Side-chain changes in a minibinder against the abasic site processing protein of Bacilli

The starting design was a 66-residue minibinder that laid two helices across a loop-rich surface of its target, the abasic site processing protein from Bacilli. All structures and binding outcomes described here were computed rather than measured.

Target sequence: MCGRYTLLADELAIKEAFGIQQSLDLYEPSYNIAPGQKVLSIIHDGRQLHAGYMKWGLVPSWAQDPKIGYKMINARSETAHEKPSFKRLLSSKRCLIIADSFYEWKKEVDKKQPMRIYPENKKVFAFAGLWDKWQGDNNPLFTCTILTKQANQDMEELHHRMPIILPKDREEEWIDPKSYSSEDWKHWLDDIDQDKLVHYPVSTHVNNAKNNDEKCILPIV

Starting design: NMDDDELLEEMIDFLPDMIEWYNERMEELRDRGGSDEEIKEHEREFRAAYRLLMRLIEEVKRRRRQ

This is the structural model for those sequences.
């Protein structure tokens, strides 16, 4: 599962990369973004791009208590169009989830080795995401999940799943409010040319989600 | 608005995903040396979510029979 990532780019780099005009006053870089945190995301609201923060962990709109949504942090792109929980979101509630690398734990003989993974030719990128609004009494909760797929050859030695990272020229269409069927979106996702991913080992410092400093990304020998 | 048949279908479909997420997270915690406290907290959170979902499922089933 994709369960940890980074966003270290400065605000200007993010705004230029995604064409964002609004100020990102609440933005703080993080070396160790974890499930349940508020994460930087972008939607198209029908008029313009909107950058905001969503809780990473989808809460279904039918839930009486947000605890039911128990950190649903990934959705499988292969089946999202068939699942009632994701089918509606695939049609109308797509988002970009902004990142510059992610972590996975590579199985080795006696341990799991954390690896930092990123597209070779990009400094900042977007995961394909789905979002929903859970209506609370006074304060609506916006939540999101990252779409995943079966790992490609760049990732298969690390983990059997990978997040969907959108090519730059496909980001606008993904969040365009125009509606395709959920089956059309499944085929659209299958047709993405994935960027080449590269990776390097990091220390187990990243294993604790409370550690949020440069040691998380420091290469080891 | 979702009728009770559609709602029940979504809730039942959600249960396997919740269980899969719980198991994947538990495996991750064990693999990265999660503390006993982290493991117990994860288990408590899952049990609470599972109980809430099952109560809601039973409530909707009862409504459908009426």
């Amino acid at each position: 599962m994709c369960g940890r990532y980074t966003l270290l780019a400065d605000e200007l780099a993010i705004k230029e990369a995604f064409g964002i005009q609004q100020s990102l006053d609440l933005y703080e870089p993080s070396y160790n973004i974890a499930p349940g945190q508020k994460v930087l995301s972008i939607i198209h609201d029908g008029r313009q791009l909107h950058a905001g923060y969503m809780k990473w962990g989808l809460v279904p709109s039918w839930a009486q208590d947000p605890k039911i949504g128990y950190k649903m942090i990934n959705a499988r792109s292969e089946t999202a169009h068939e699942k009632p929980s994701f089918k509606r979101l695939l049609s109308s509630k797509r988002c970009l989830i902004i990142a510059d690398s992610f972590y996975e734990w590579k199985k080795e003989v006696d341990k799991k080795q954390p690896m930092r993974i990123y597209p070779e030719n990009k400094k900042v990128f977007a995961f394909a995401g789905l979002w929903d609004k859970w209506q609370g009494d006074n304060n609506p909760l916006f939540t999101c999940t990252i779409l995943t797929k079966q790992a490609n050859q760049d990732m298969e030695e690390l983990h059997h799943r990978m997040p969907i990272i959108l090519p730059k020229d496909r980001e606008e269409e993904w969040i365009d409010p125009k509606s395709y069927s959920s089956e059309d979106w499944k085929h659209w996702l299958d047709d993405i040319d994935q960027d080449k991913l590269v990776h390097y080992p990091v220390s187990t410092h990243v294993n604790n989600a409370k550690n949020n400093d440069e040691k998380c990304i420091l290469p080891i020998v | 608005n979702m009728d009770d048949d559609e709602l029940l279908e979504e809730m039942i479909d959600f249960l396997p995903d919740m269980i899969e997420w719980y198991n994947e997270r538990m495996e991750e915690l064990r693999d990265r040396g999660g503390s006993d406290e982290e493991i117990k907290e994860h288990e408590r959170e899952f049990r609470a979510a599972y109980r809430l979902l099952m109560r809601l499922i039973e409530e909707v089933k009862r409504r459908r029979r009426q």

On the binder's first helix, Leu7, Glu10, Met11 and Phe14 gathered around target Trp62, while acidic side chains further along paired with target Lys83, Arg76 and Lys112. The second helix covered the target stretch from Trp62 to Tyr70. Each round modified the best design so far, called the baseline. Residues below belong to the binder unless assigned to the target.

Round 1 put tyrosine in place of Asp13, tryptophan in place of Glu20 and histidine in place of Arg32. With these changes, predicted binding weakened. Position 13 lost its salt bridge to target Lys83, positions 20 and 24 lost theirs to target Arg76, and position 32 exchanged target Asn207 for target Trp105. Aromatic packing may have been poor compensation for several charge pairs.

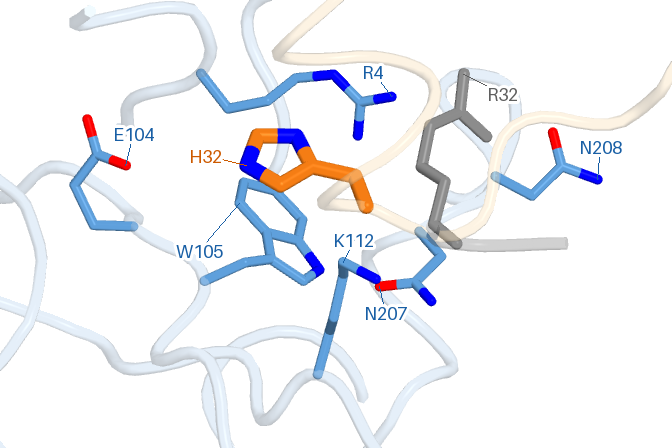
Histidine (orange) in place of Arg32 (gray), with target residues including Arg4, Trp105 and Asn207 in blue. In every panel, a dashed line is a polar contact in that particular model; only those that persist from model to model count as bonds in the text.

Round 2 put tryptophan in place of Phe14 and aspartate in place of His42. Judged against the baseline, the pair conferred improved predicted binding. The larger indole ring reached target Leu58, Ser85 and Phe86 and donated a hydrogen bond to the backbone of target Ile68, which a phenyl ring cannot do. Asp42 retained a hydrogen bond to target Tyr70 and added a salt bridge to target Lys71. Either could have driven the gain, and both were kept.

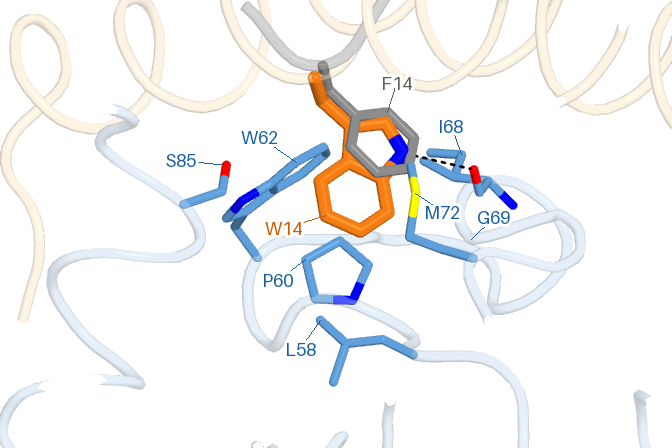
Tryptophan in place of Phe14, among target residues including Trp62, Ile68 and Ser85.

Round 3 introduced glutamate in place of Asp5, threonine in place of Glu10 and glutamine in place of Leu56. Owing to these changes, the modelled interaction was greatly reinforced. Gln56 hydrogen-bonded to the backbone of target Trp62 and Gln64, as leucine's side chain could not. Thr10 still lay against target Trp62, Pro84 and Ser85, despite giving up glutamate's hydrogen bonds and salt bridge to target Arg88. Position 5 made no lasting contact in either form. The new backbone bonds were a plausible but unproven cause, and all three changes were carried forward.

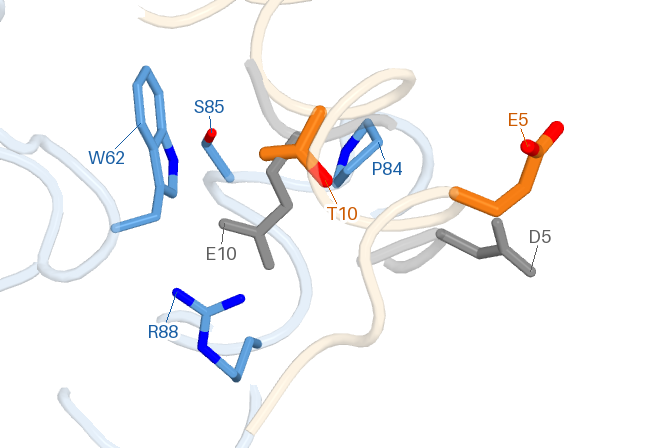
Threonine in place of Glu10 and glutamate in place of Asp5, with target Trp62, Pro84, Ser85 and Arg88.

Round 4 put valine in place of both Thr10 and Ala49, and leucine in place of Arg32. With these changes, the binder's predicted hold loosened. Val10 stayed in threonine's site and Val49 reached target Lys67, but Leu32 abandoned arginine's hydrogen bonds to target Asn207, and Asp42 lost contact with target Tyr70. The added nonpolar surface apparently failed to offset these losses.

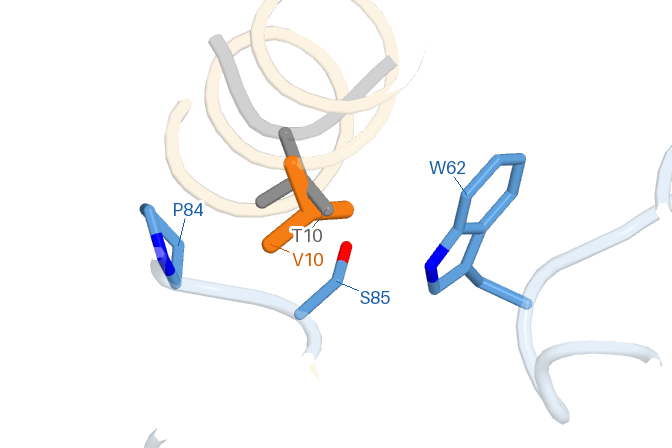
Valine in place of Thr10, beside target Trp62, Pro84 and Ser85.

Round 5 tried tyrosine in place of Leu7, tryptophan in place of Met11 and leucine in place of Glu59. This variant's predicted engagement with the target faded sharply. Trp11 remained against target Trp62, but Tyr7 only grazed it, and Leu59 forfeited a hydrogen bond to target Gln64. Thr10 and Trp14 also lost contacts, suggesting that the two large rings disturbed a snug patch.

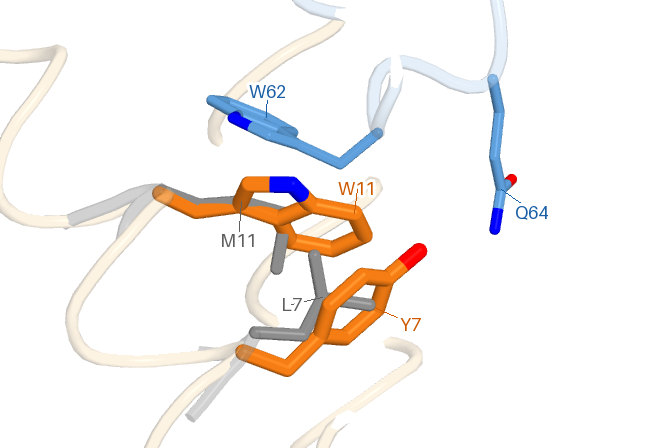
Tryptophan in place of Met11 and tyrosine in place of Leu7, with target Trp62 and Gln64.

Round 6 put tryptophan in place of Asp13, phenylalanine in place of Tyr22 and threonine in place of Gln56. In the predictions, this variant seemed to bind far less strongly than the baseline. Thr56 touched target Ile68 but was probably too short to reproduce glutamine's backbone bonds, and Glu59 lost its bond to target Gln64. Trp13 could not form aspartate's salt bridge to target Lys83, whereas Phe22 preserved the contact with target Tyr70.

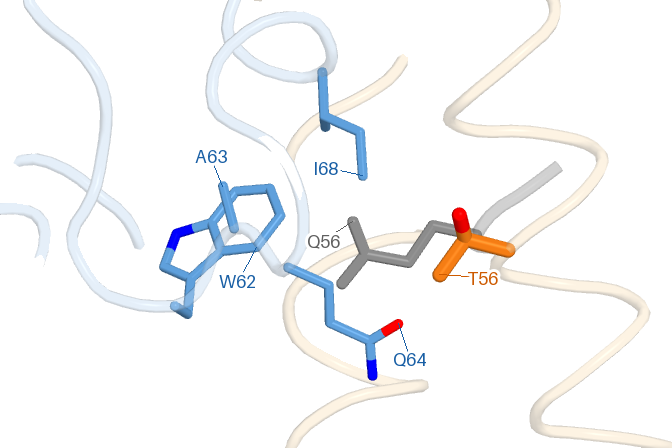
Threonine in place of Gln56, with target Trp62, Ala63, Gln64 and Ile68.

Round 7 put arginine in place of both Met2 and Asp13, and histidine in place of Arg32. With this set, computed binding weakened. Arg2 lost methionine's contact with target Trp62, and His32 retained only part of arginine's bonding to target Asn207. Arg13 bonded to the backbone of target Glu82, but replaced the acidic partner of target Lys83 with a positive charge, possibly an unfavorable exchange.

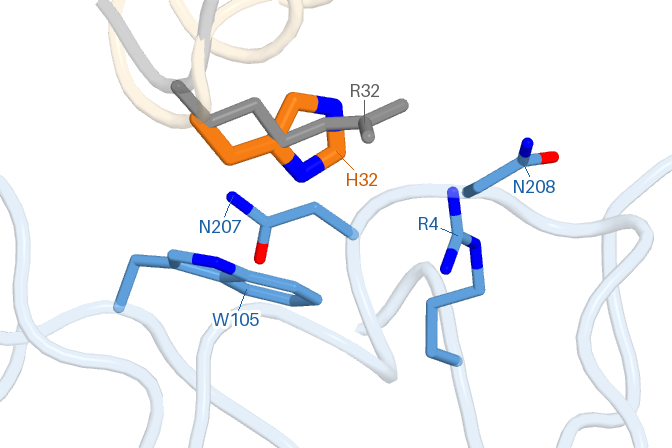
Histidine in place of Arg32, with target Arg4, Trp105, Asn207 and Asn208.

Round 8 introduced alanine in place of Trp21, leucine in place of Glu24 and threonine in place of Arg32. Relative to the baseline, the set conferred improved predicted binding. Ala21 touched target Lys71 instead of target Met1 and Met72, while Leu24 stayed against target Met1 without the former salt bridge to target Arg76. Thr32 still met target Trp105 and Asn207 and removed a positive charge near target Arg4. Reduced bulk or repulsion may have helped, although earlier variants lacking Arg32 had fared worse. All three changes entered the baseline.

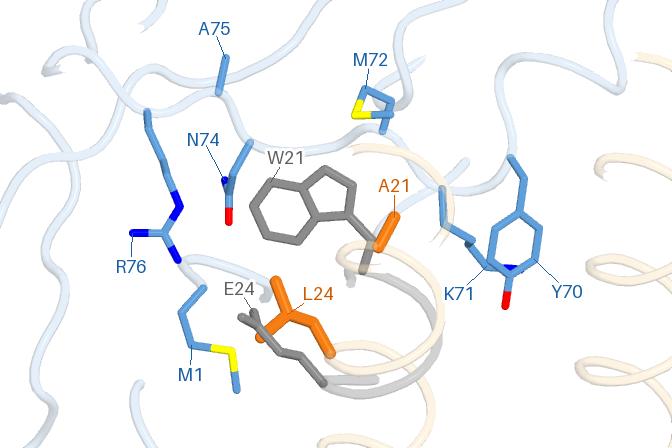
Alanine in place of Trp21 and leucine in place of Glu24, with target residues including Met1, Lys71 and Arg76.

Round 9 put leucine in place of Asp17 and phenylalanine in place of Tyr22. These changes left the modelled strength of the interaction essentially undisturbed, and the baseline stood. Positions 17 and 13 both lost salt bridges to target Lys83, but Leu17 settled against target Met72 and Phe86, perhaps repaying the loss through nonpolar packing. Phe22 met target Tyr70 as tyrosine had.

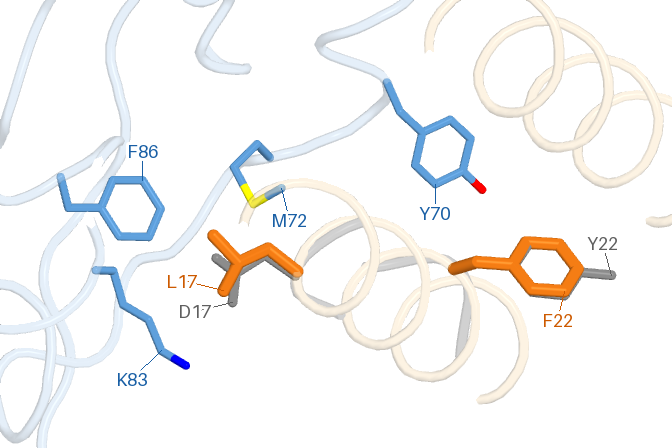
Leucine in place of Asp17 and phenylalanine in place of Tyr22, with target Tyr70, Met72, Lys83 and Phe86.

Round 10 put isoleucine in place of both Ala49 and Leu52. With this pair, the binder's computed hold loosened. Ile49 pressed against target Lys67, Ile68 and Tyr70, which alanine had only brushed, but Ile52 lost target Lys67 and Ile68, and Tyr22 and Phe46 came away from target Tyr70. Branched bulk at position 49 may have displaced neighboring contacts, as it may have in round 4.

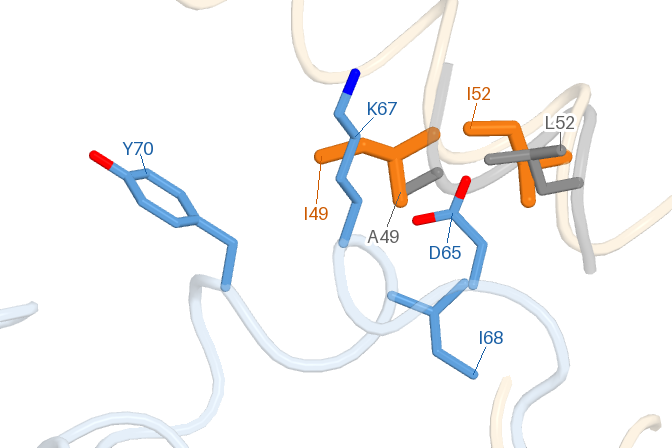
Isoleucine in place of Leu52 and Ala49, with target Asp65, Lys67, Ile68 and Tyr70.

Round 11 tried valine in place of Leu7 and isoleucine in place of Leu53. The variant's engagement with the target was predicted to fade. Ile53 kept leucine's contacts with target Trp62 and Ile68, whereas the shorter Val7 no longer reliably reached target Trp62. That gap was the more evident explanation, though neither change was tested alone.

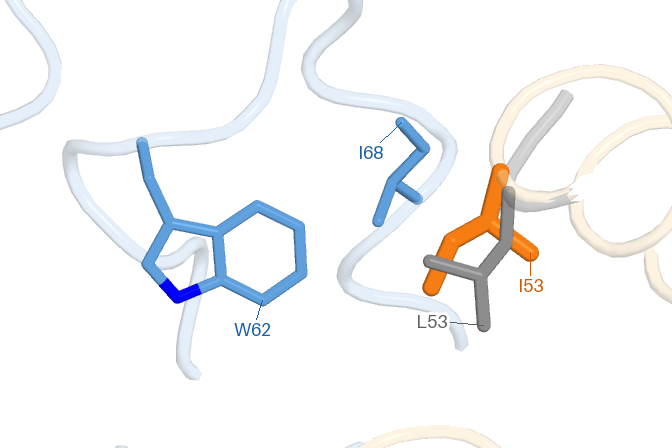
Isoleucine in place of Leu53, beside target Trp62 and Ile68.

Round 12 put valine in place of Arg25 and lysine in place of Leu53. As modelled, the variant appeared to bind far less strongly than the baseline. Val25 still touched target Lys71 and removed a like charge beside it, which would ordinarily help. Lys53, however, brought a charge against target Trp62 and Ile68, and Gln56 lost its bond to the backbone of target Trp62. Placing lysine in leucine's nonpolar site was probably the greater cost.

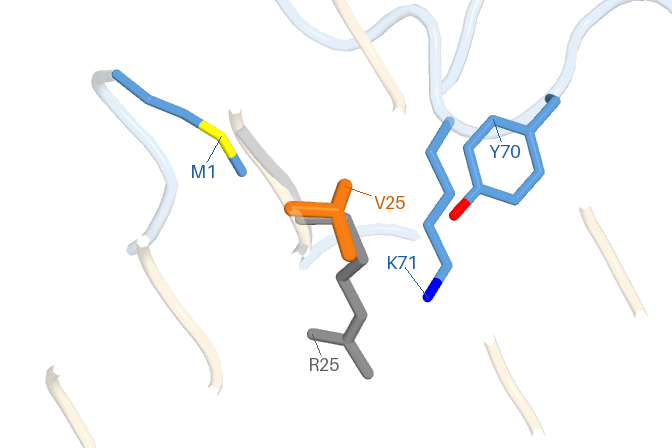
Valine in place of Arg25, with target Met1, Tyr70 and Lys71.

Round 13 introduced leucine in place of Asp17, glutamate in place of Leu24 and valine in place of Ala48. With these changes, predicted binding held about steady, and none was retained. Leu17 again gained target Phe86 as the salt bridges to target Lys83 disappeared. Glu24 recovered its pairing with target Arg76, and Val48 newly reached target Lys67. Gains and losses apparently balanced.

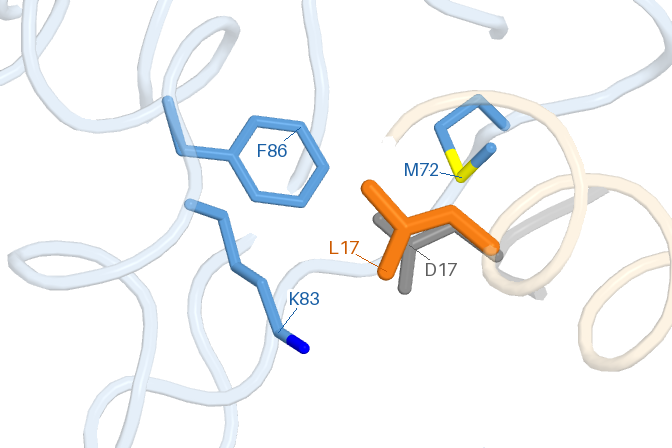
Leucine in place of Asp17, with target Met72, Lys83 and Phe86.

Round 14 put glutamate in place of Leu24, phenylalanine in place of Glu28 and leucine in place of Tyr50. Judged against the baseline, the set conferred little change in predicted binding and was set aside. Phe28 traded a salt bridge to target Arg4 for packing against target Met1, Arg4 and Trp105, seemingly an even exchange. Glu24 touched target Met1 without pairing with target Arg76 this time, and position 50 remained outside the interface.

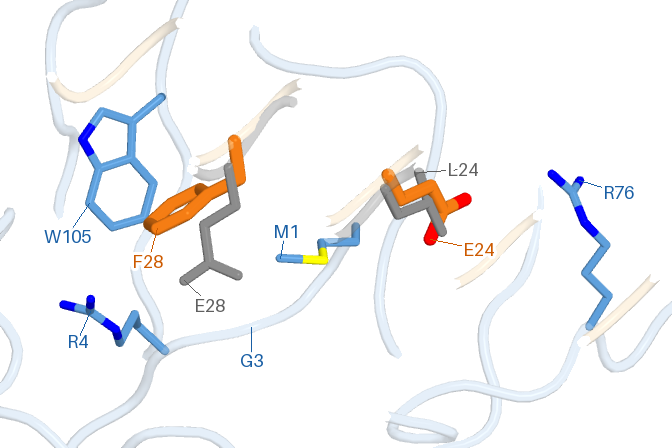
Phenylalanine in place of Glu28 and glutamate in place of Leu24, with target Met1, Gly3, Arg4, Arg76 and Trp105.

Round 15 combined phenylalanine in place of Glu28 with valine in place of Thr32. The computed strength of the interaction was largely undisturbed, so the baseline remained. Phe28 again gave up the salt bridge to lie against target Arg4 and Trp105. Val32, similar in shape to threonine, kept target Trp105 and Asn207, suggesting that the hydroxyl group was dispensable.

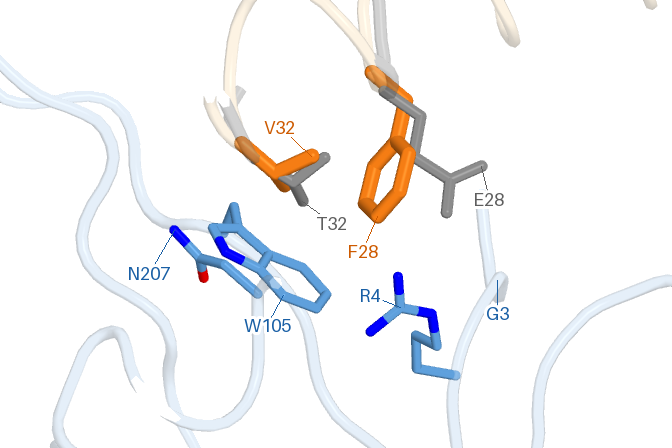
Valine in place of Thr32 and phenylalanine in place of Glu28, with target Gly3, Arg4, Trp105 and Asn207.

Round 16 put leucine in place of Tyr22 and phenylalanine in place of Glu28. With these changes, the binder's predicted hold was about unchanged, and neither was adopted. Leu22 maintained the contact with target Tyr70, which therefore seemed not to require an aromatic partner here. Phe28 once more replaced a charge pair with packing on target Met1, Arg4 and Trp105.

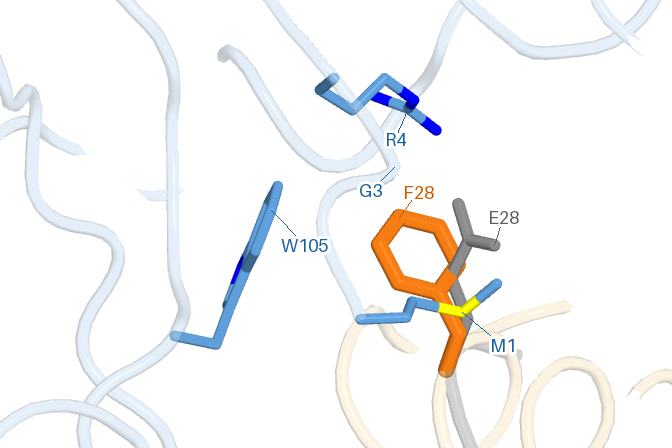
Phenylalanine in place of Glu28, with target Met1, Gly3, Arg4 and Trp105.

Round 17 put asparagine in place of both Trp14 and Glu45, and phenylalanine in place of Leu52. This variant's predicted engagement fell steeply. Asn14 bonded to target Ser85 but lost tryptophan's contacts with target Pro60, Met72 and Phe86 and its bond to target Ile68. Asn45 gave up the salt bridge to target Lys71, and Phe52 exchanged target Lys67 for target Gln64. The binder also shifted on the target, consistent with the loss of an anchor, though any of the changes could have contributed.

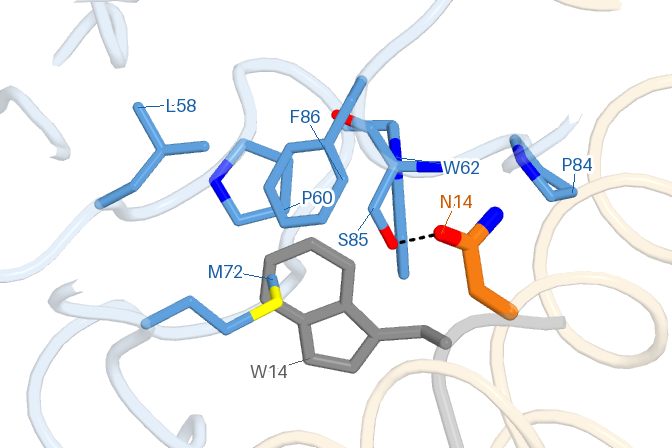
Asparagine in place of Trp14, among target residues including Pro60, Trp62, Ser85 and Phe86.

The best design overall was the baseline established in round 8, predicted to bind far better than the start and with a confidently modelled interface. It carried Glu5, Thr10, Trp14, Ala21, Leu24, Thr32, Asp42 and Gln56.

Final design: NMDDEELLETMIDWLPDMIEAYNLRMEELRDTGGSDEEIKEDEREFRAAYRLLMRQIEEVKRRRRQ

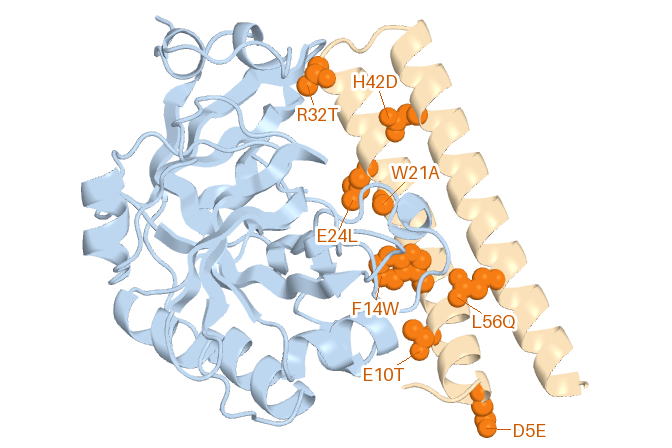
The final complex, with the target in pale blue, the binder in pale orange and side chains that differ from the start as orange spheres.

Because changes came in groups, the preferences of individual positions remained inferences. The predictions favored a close fit around target Trp62 and Ile68: tryptophan at binder position 14 for packing and a backbone hydrogen bond, leucines at 7, 52 and 53, methionine at 11, threonine at 10, and glutamine at 56 to bond with the target's loop backbone. They also favored acidic side chains at 42 and 45 beside target Lys71, alanine at 21 and a compact, uncharged residue at 32. Aspartate was preferred at 13, although its salt bridge could be lost without net cost. Positions 17, 24 and 28 accepted either acidic or nonpolar side chains, and 22 accepted aromatic or aliphatic ones. The predictions disfavored variants with lysine at 53, a small polar residue at 14, shortened side chains at 7 or 56, large rings at both 7 and 11, branched bulk at 49, or an aromatic or positive residue at 13.